Student: The target is immunity protein 53 of a polymorphic toxin system, from Bacteroidota: MKIFISPLAKPDWAVDKDVFIEALRTNWKEVIINKIEDESRKYSFTWSITQNDKDVLEGKLDKDGSTFVLESEDYLLLYKCSLYCREFMPSTAHIIFYDENYSFNLELNDKLSKKDFIDVL

The starting nanobody, numbered sequentially along its chain, is: DVQLVESGGGLVQPGGSLRLSCAASGDTSRIILMGWYRQAPGKQRELVATIYEKGKANYADSVKGRFTISRDNAKNTVYLQMNSLRPEDTAVYYCNALSEGPGGEDIDYWGQGTLVTVSS

Predicted starting complex, target first:
């Protein structure tokens, strides 16, 4: 499952990629981070979470610092990582998550239960 | 309070098949994920297969292509179809349900286990 986490409207803020990357290293076991320094590219960095030498989640942040892209077959991990990404966005921002085909979209906030998140996927 | 009741275990020859069932009862409305784990003598309990409410299934590498997990949401029941059984599949098989508690915490429920023996 690939999901996107972004604000509804173009924001006046951006996620600080260096702060986010440092937090990834501190709070996640077995994370691999690839910085993308070419500013012409769509994404500024990617990361992978591994378990037993397998990639179980891949994440990306767009170059504007407003949209996370997460991909995993482990829906519990998708939920956990989605909440983690949300913490680096302003609490007042209206943030949604959606799939490639826009088959669903839901606000990602502190009132969304784990079951409600997972059941939409 | 979720109760899980397994059935379908037994003795089978190598190459044979069994179908396990796990019926969930009680407060099942917060169940997120159900699955099967197994524990062989002297080994740690290991994941076999899991299934989400909408039918997304995941399998351990050791059982892919031989085992199929499925669910009947109307009956709150999950099934494990085990084909091409091998002696190394011999274990106690446990049903598991992961539920969300009132504070958002993870709550695991376990069945009593059902023994599967694969032997000549």
């Amino acid at each position: 499952m690939k999901i996107f986490i972004s604000p509804l409207a173009k924001p006046d803020w951006a996620v600080d990629k260096d702060v986010f990357i440092e937090a990834l290293r501190t709070n996640w076991k077995e994370v691999i981070i690839n910085k993308i320094e070419d500013e012409s590219r769509k994404y500024s960095f990617t990361w992978s979470i591994t378990q037993n030498d397998k990639d179980v989640l891949e994440g990306k942040l767009d170059k504007d610092g407003s949209t996370f892209v997460l991909e995993s077959e482990d829906y519990l991990l998708l939920y956990k990582c989605s909440l983690y990404c949300r913490e680096f966005m302003p609490s007042t921002a209206h943030i949604i998550f959606y799939d490639e085909n826009y088959s669903f979209n839901l606000e990602l906030n502190d009132k969304l239960s784990k079951k409600d998140f997972i059941d939409v996927l | 309070d979720v109760q899980l009741v397994e059935s379908g275990g037994g003795l089978v020859q190598p190459g044979g098949s069994l179908r396990l069932s796990c019926a969930a009862s009680g407060d099942t409305s917060r169940i997120i994920l159900m699955g099967w784990y197994r524990q062989a003598p002297g080994k740690q309990r290991e994941l076999v297969a899991t299934i989400y409410e909408k039918g997304k299934a995941n399998y351990a590498d050791s059982v892919k292509g031989r085992f199929t997990i499925s669910r009947d949401n109307a009956k709150n029941t999950v099934y494990l179809q085990m084909n091409s059984l091998r002696p190394e599949d011999t274990a106690v098989y446990y049903c598991n349900a992961l539920s969300e508690g009132p504070g958002g915490e993870d709550i695991d429920y376990w069945g009593q286990g059902t023994l599967v023996t694969v032997s000549s």

All structures and outcomes here are computed predictions, not measurements.

In the first trial, is Ile32Val+Asn58Phe predicted to weaken the interaction?

Tutor: Yes, it weakens it. The binder's Ile32, in CDR1, rests against target Lys114, Lys115 and Ile118, while Asn58, in CDR2, grazes target Glu73. Valine trims one side chain and phenylalanine enlarges the other, but with no reliable pose for the variant, the cause is unclear. The starting design remains the template, our best so far.

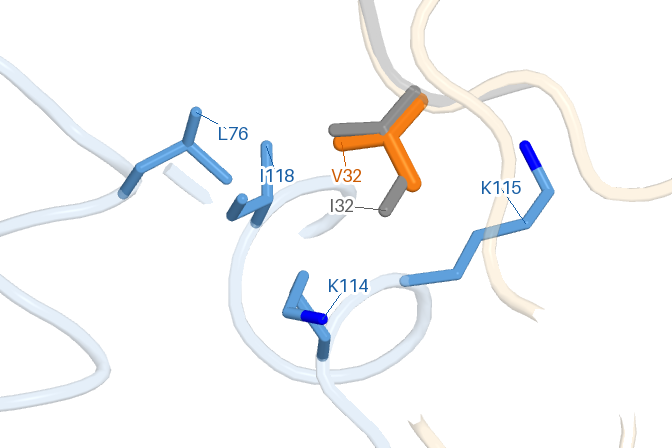
Ile32Val near target Lys114, Lys115 and Ile118, with the old side chain gray, the new one orange and target residues blue. In every panel, a dashed line is a polar contact in that particular model; only those that persist from model to model count as bonds in the text.

Student: Would Lys56Arg+Gly104Asp+Asp106Lys be a step backward?

Tutor: Yes, predicted binding worsens greatly, and no dependable pose emerges. In the template, CDR2's Lys56 forms a salt bridge with target Glu73, and CDR3's Asp106 forms one with target Lys114, which Gly104 brushes. Arginine keeps its position's charge, but lysine at 106 may turn attraction into repulsion.

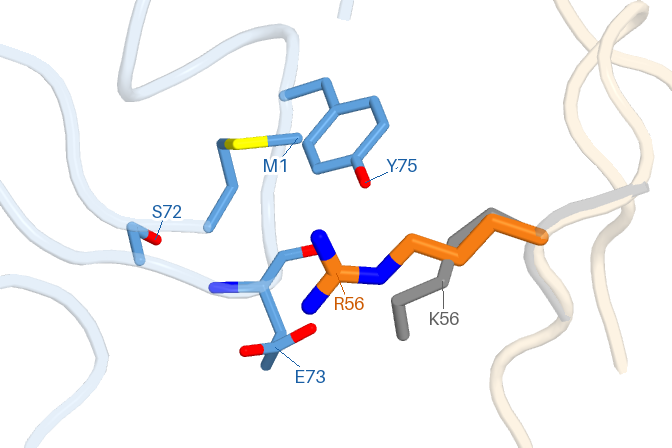
Lys56Arg overlaid on the template's pose, near target Glu73 and Tyr75.

Student: Is Arg30Asn+Ile32Val+Asp106Asn a stronger binder?

Tutor: No, it is predicted to bind about as well, so the template stays. CDR1's position 30 loses its hydrogen bond to target Ser113, Val32 keeps isoleucine's partners, and Asn106 holds target Lys114 by a hydrogen bond instead of a salt bridge. New contacts from the binder's Glu100 and Gly104 may compensate. Valine is tolerated here, casting suspicion on Phe58 in the first trial.

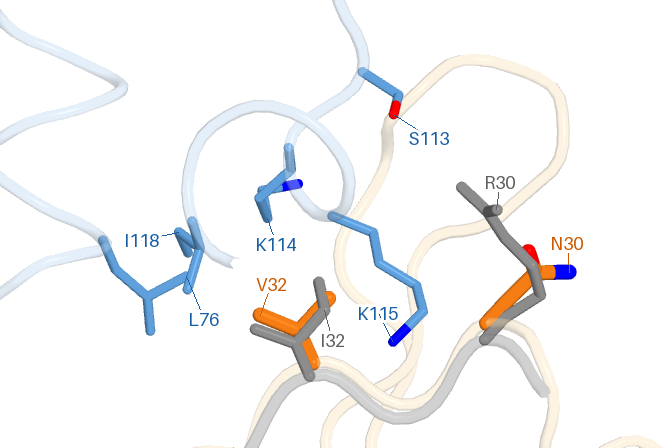
Ile32Val and Arg30Asn near target Ser113, Lys114, Lys115 and Ile118.

Student: Where does Glu53Pro+Gly104Arg+Asp106Asn land relative to the template?

Tutor: Above it in the predictions, so it becomes the template. Arg104 reaches where glycine cannot, hydrogen-bonding to the backbone of target Asp110 and Lys111; its guanidinium group suits backbone carbonyls. In CDR2, Pro53 gives up a salt bridge to target Lys115, but removes a negative charge near Asp119 and nestles against Ile118. Asn106 again bonds to target Lys114, and the binder's Lys54 now meets target Val120 and Leu121. No single mutation can claim the gain.

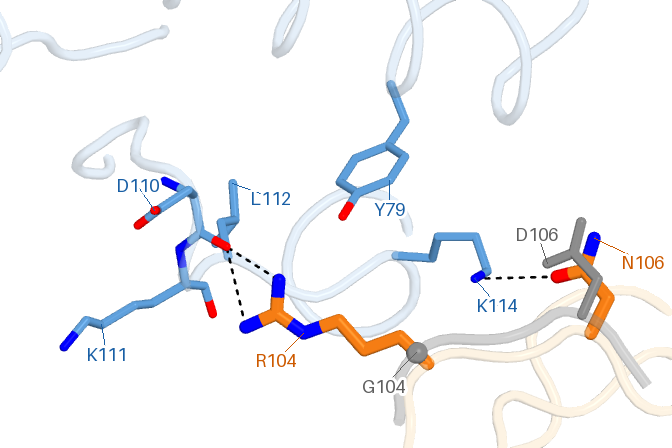
Gly104Arg and Asp106Asn near target Asp110, Lys111 and Lys114.

Student: Does Arg30Phe+Lys54Arg+Glu100Ala weaken the modelled interaction?

Tutor: Yes, severely, leaving no credible pose. The binder's Arg30 lies against target Lys115, and its Lys54 bonds to the backbone of target Val120. Glu100, in CDR3, pairs with target Lys114's charge and bonds to the backbone of Lys114 and Lys115. Alanine has no carboxylate to offer, making it a plausible culprit.

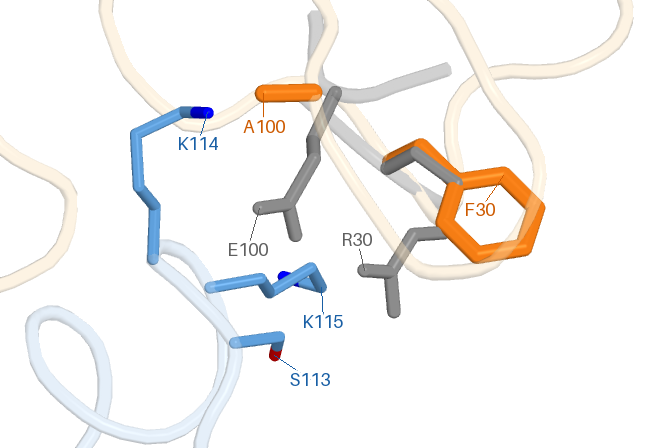
Glu100Ala and Arg30Phe overlaid on the template's pose, near target Ser113, Lys114 and Lys115.

Student: Would Arg30Gly+Met34Arg+Lys56Gly set the binder back?

Tutor: No, it is a predicted step forward, and the new template. The contacts don't explain why. Gly30 only skims target Lys115, Gly56 loses the salt bridge to target Glu73 and most contact with Tyr75, and CDR1's position 34 has no lasting contact before or after. The long side chains at 30 and 56 seem dispensable.

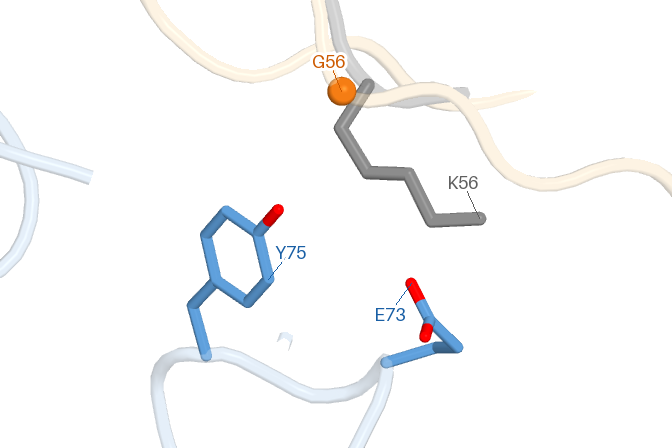
Lys56Gly near target Glu73 and Tyr75.

Student: Is Gly30Leu+Arg104His+Asn106Asp a stronger binder?

Tutor: No, it is predicted to be weaker. Leu30 adds no real contact. The shorter His104 keeps a backbone hydrogen bond to target Lys114 but loses Asp110 and Lys111. Asp106 restores the salt bridge to Lys114, apparently without covering that loss.

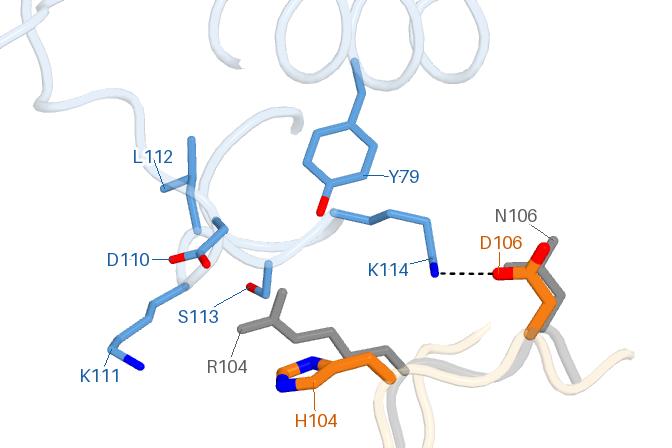
Arg104His and Asn106Asp near target Asp110, Lys111 and Lys114.

Student: How does Ile32Lys+Tyr52Phe+Arg104Pro compare with the template?

Tutor: It falls far below in the predictions, with no trustworthy pose. Lys32 brings positive charge toward two target lysines. Phe52, in CDR2, lacks the hydroxyl that probably bonds to target Tyr75's backbone. Pro104 has neither arginine's reach nor a backbone NH to donate. Any of these could hurt.

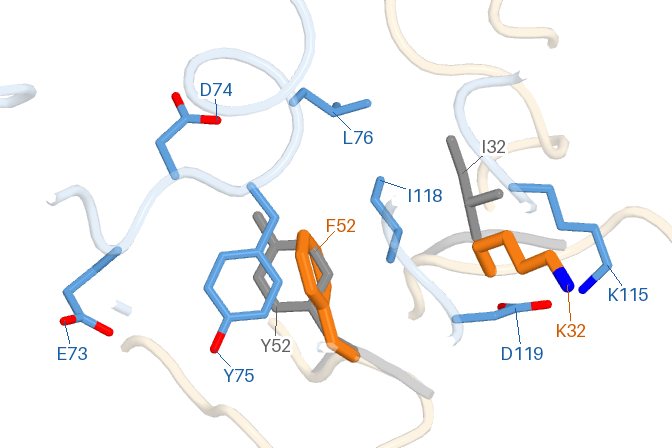
Tyr52Phe and Ile32Lys overlaid on the template's pose, near target Tyr75, Lys115 and Ile118.

Student: Is Leu98Val+Arg104Gly+Asn106Asp expected to loosen the interaction?

Tutor: Yes, greatly. CDR3's Val98 loses leucine's faint contact with target Leu76, and Gly104 lets go of target Asp110 and Lys111. Asp106 forms its salt bridge with target Lys114, but the binder's Glu100 loses its own, along with a hydrogen bond to Ser113. The loop's contacts may depend on one another.

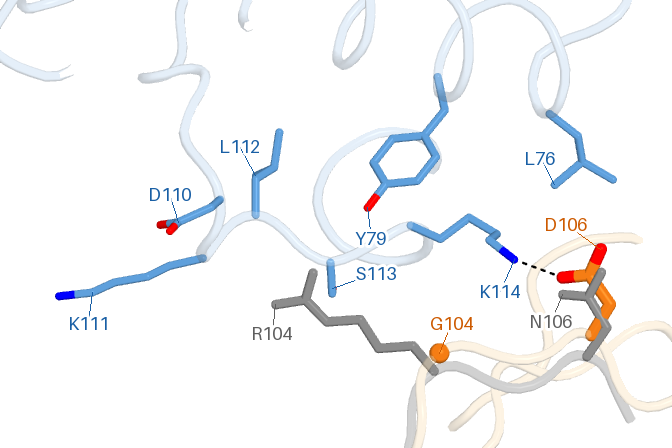
Arg104Gly and Asn106Asp near target Asp110, Lys111, Ser113 and Lys114.

Student: Would Pro53Gln+Lys54Asn+Arg104Phe be a step backward?

Tutor: Yes, predicted binding drops sharply, and the pose is uncertain. The binder's Pro53 and Lys54 cover target Ile118, Val120 and Leu121, a hydrophobic patch that amides probably suit less well. Phe104 offers bulk without arginine's hydrogen-bond donors.

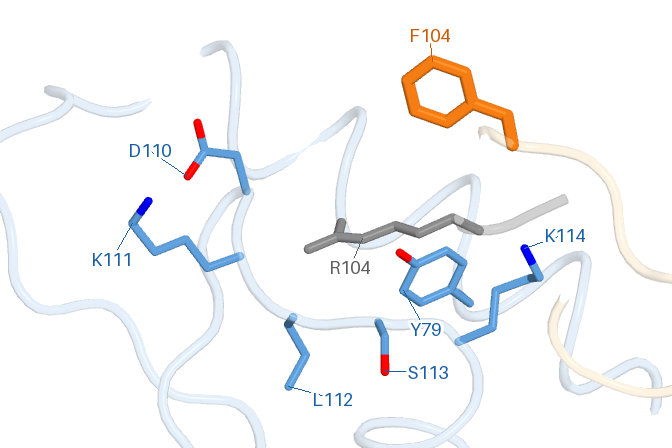
Arg104Phe overlaid on the template's pose, near target Asp110, Lys111 and Lys114.

Student: Does Gly56Ile+Arg104Val make a stronger binder?

Tutor: No, a much weaker one by prediction, with no convincing pose. Val104 is short and nonpolar, unable to copy arginine's bonds to target Asp110 and Lys111. Ile56 adds branched bulk beside target Tyr75, though lysine fits there in earlier designs, so crowding is only a guess.

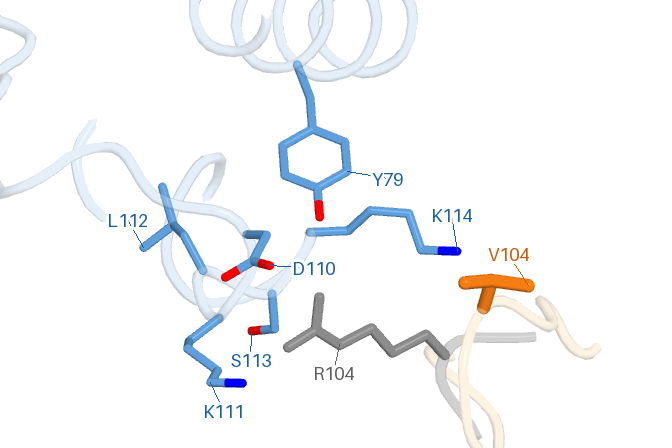
Arg104Val near target Asp110, Lys111 and Lys114.

Student: Where does Ile32Glu+Pro53Asn+Asn58His land?

Tutor: Far below the template in the predictions, without a reliable pose. Glutamate might seem to suit target Lys114 and Lys115, but Ile32 probably contacts their hydrocarbon stems, as well as Ile118. Asn53 puts another polar group by Ile118, and His58 may disturb asparagine's hydrogen bond to target Glu73's backbone.

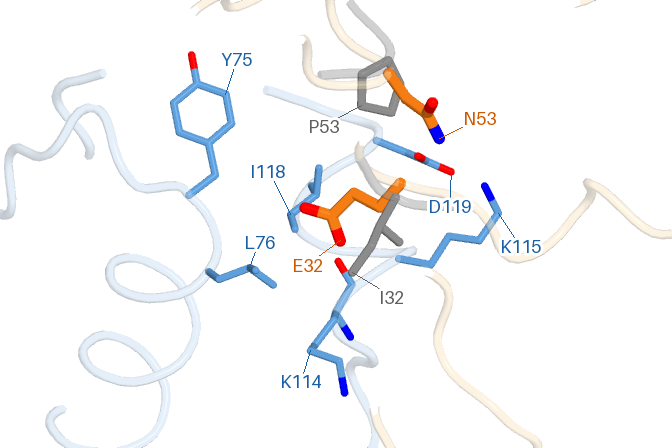
Ile32Glu and Pro53Asn overlaid on the template's pose, near target Lys114, Lys115 and Ile118.

Student: Does Ile32Leu+Asn58Met weaken the interaction?

Tutor: No, the predicted interaction tightens, and this becomes the template. Leu32 stays against target Lys114 and Lys115 but leaves Ile118. Flexible Met58 trades a hydrogen bond for packing along target Glu73 and Asp74. The binder's Leu33 now meets target Leu76, and Tyr52 gains a bond to Glu73's backbone. The fit seems to improve broadly, though the two mutations' shares are unknown.

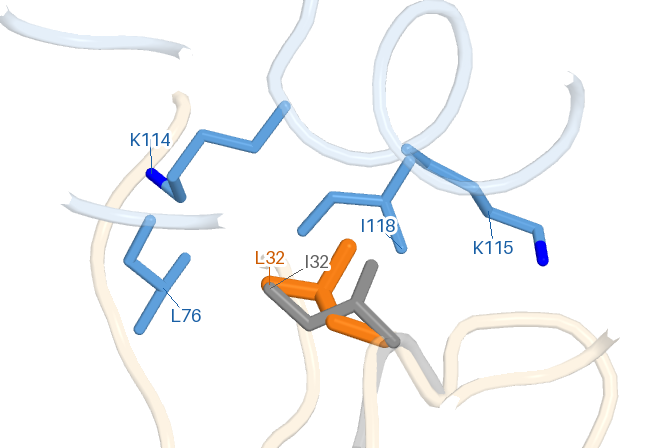
Ile32Leu near target Leu76, Lys114, Lys115 and Ile118.

Student: Would Ile31Gln+Tyr52Phe set the binder back?

Tutor: Yes, predicted binding is far worse, and the binder docks differently. CDR1's position 31 loses its backbone hydrogen bond to target Lys115. Phe52 leaves target Glu73 and Tyr75 for Tyr98, Tyr102, Phe104 and Asn105. Tyrosine's hydroxyl may help fix the original pose, although Gln31 could also be responsible.

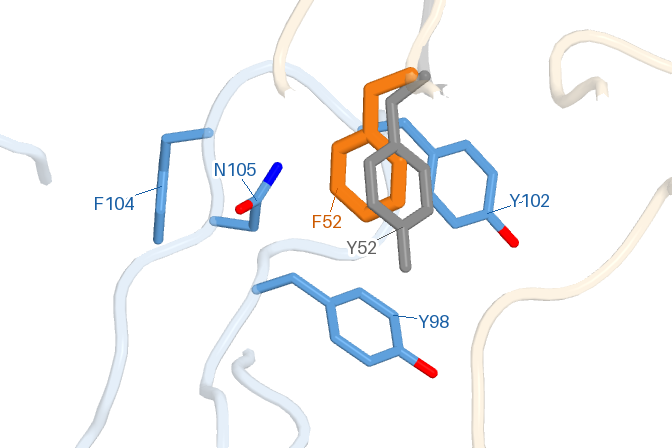
Tyr52Phe near target Tyr98, Tyr102, Phe104 and Asn105, with the template overlaid on the new pose.

Student: Is Leu33Phe+Tyr52Trp+Pro53Arg a stronger binder?

Tutor: No, it is predicted to be far weaker, with no dependable pose. All three side chains grow, perhaps crowding their target partners: Leu76 for position 33, Tyr75 for 52 and Ile118 for 53. Tryptophan also lacks tyrosine's hydroxyl.

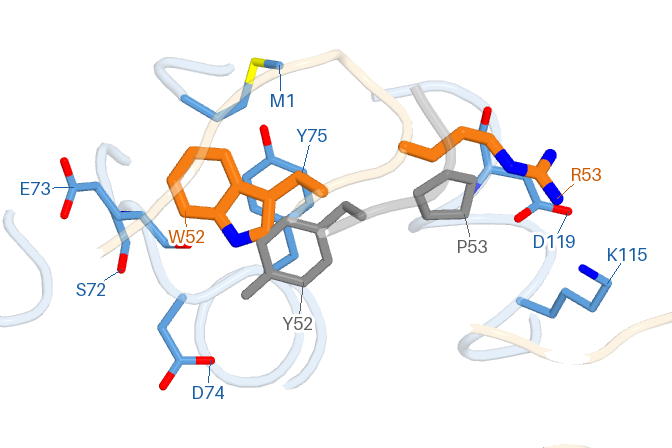
Tyr52Trp and Pro53Arg overlaid on the template's pose, near target Glu73, Tyr75, Lys115 and Asp119.

Student: Where does Ser29Arg+Arg104Asp land relative to the template?

Tutor: Far below it in the predictions, and no clear pose forms. CDR1's Ser29 makes a backbone hydrogen bond to target Lys115, where arginine would bring like charge. Asp104 presents a short, negative side chain to the backbone carbonyls of target Asp110 and Lys111, which need donors.

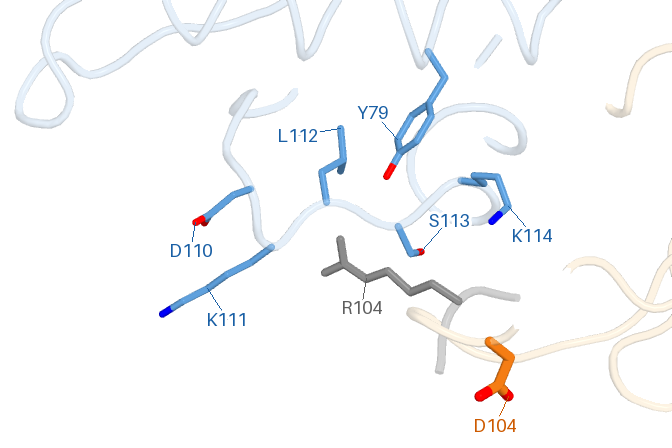
Arg104Asp overlaid on the template's pose, near target Asp110, Lys111 and Lys114.

Student: Which design comes out best overall?

Tutor: The Ile32Leu+Asn58Met variant, which also carries Arg30Gly, Met34Arg, Glu53Pro, Lys56Gly, Gly104Arg and Asp106Asn. It has a confident modelled interface and is predicted to bind far better than the start: DVQLVESGGGLVQPGGSLRLSCAASGDTSGILLRGWYRQAPGKQRELVATIYPKGGAMYADSVKGRFTISRDNAKNTVYLQMNSLRPEDTAVYYCNALSEGPGRENIDYWGQGTLVTVSS

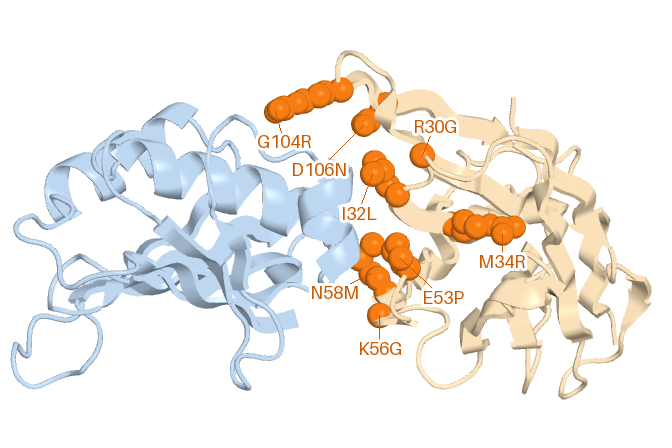
The whole final complex, with the target pale blue, the binder pale orange and side chains that differ from the start as orange spheres.

Student: So what does this target want from a binder?

Tutor: The predictions favor a hydrogen-bond network along target Asp110 to Lys115. The binder supplies a long donor in Arg104, a carboxylate in Glu100, an amide in Asn106 and backbone bonds from positions 29 and 31. Every variant replacing Arg104 fares worse, though always with other mutations present.

They also favor modest nonpolar side chains: binder Leu32 against target Lys114 and Lys115, Leu33 against Leu76, and Pro53 against Ile118, with the binder's Lys54 lying along Val120 and Leu121. At target Glu73 to Tyr75, they favor Tyr52's ring and hydroxyl beside a flexible Met58. Glycine suffices at binder positions 30 and 56.

More tentatively, since mutations come in groups, they argue against charge at binder position 32, positive charge at 106, rings at 58, extra bulk at 33, 52 and 53, and giving up Arg104, Glu100 or Tyr52.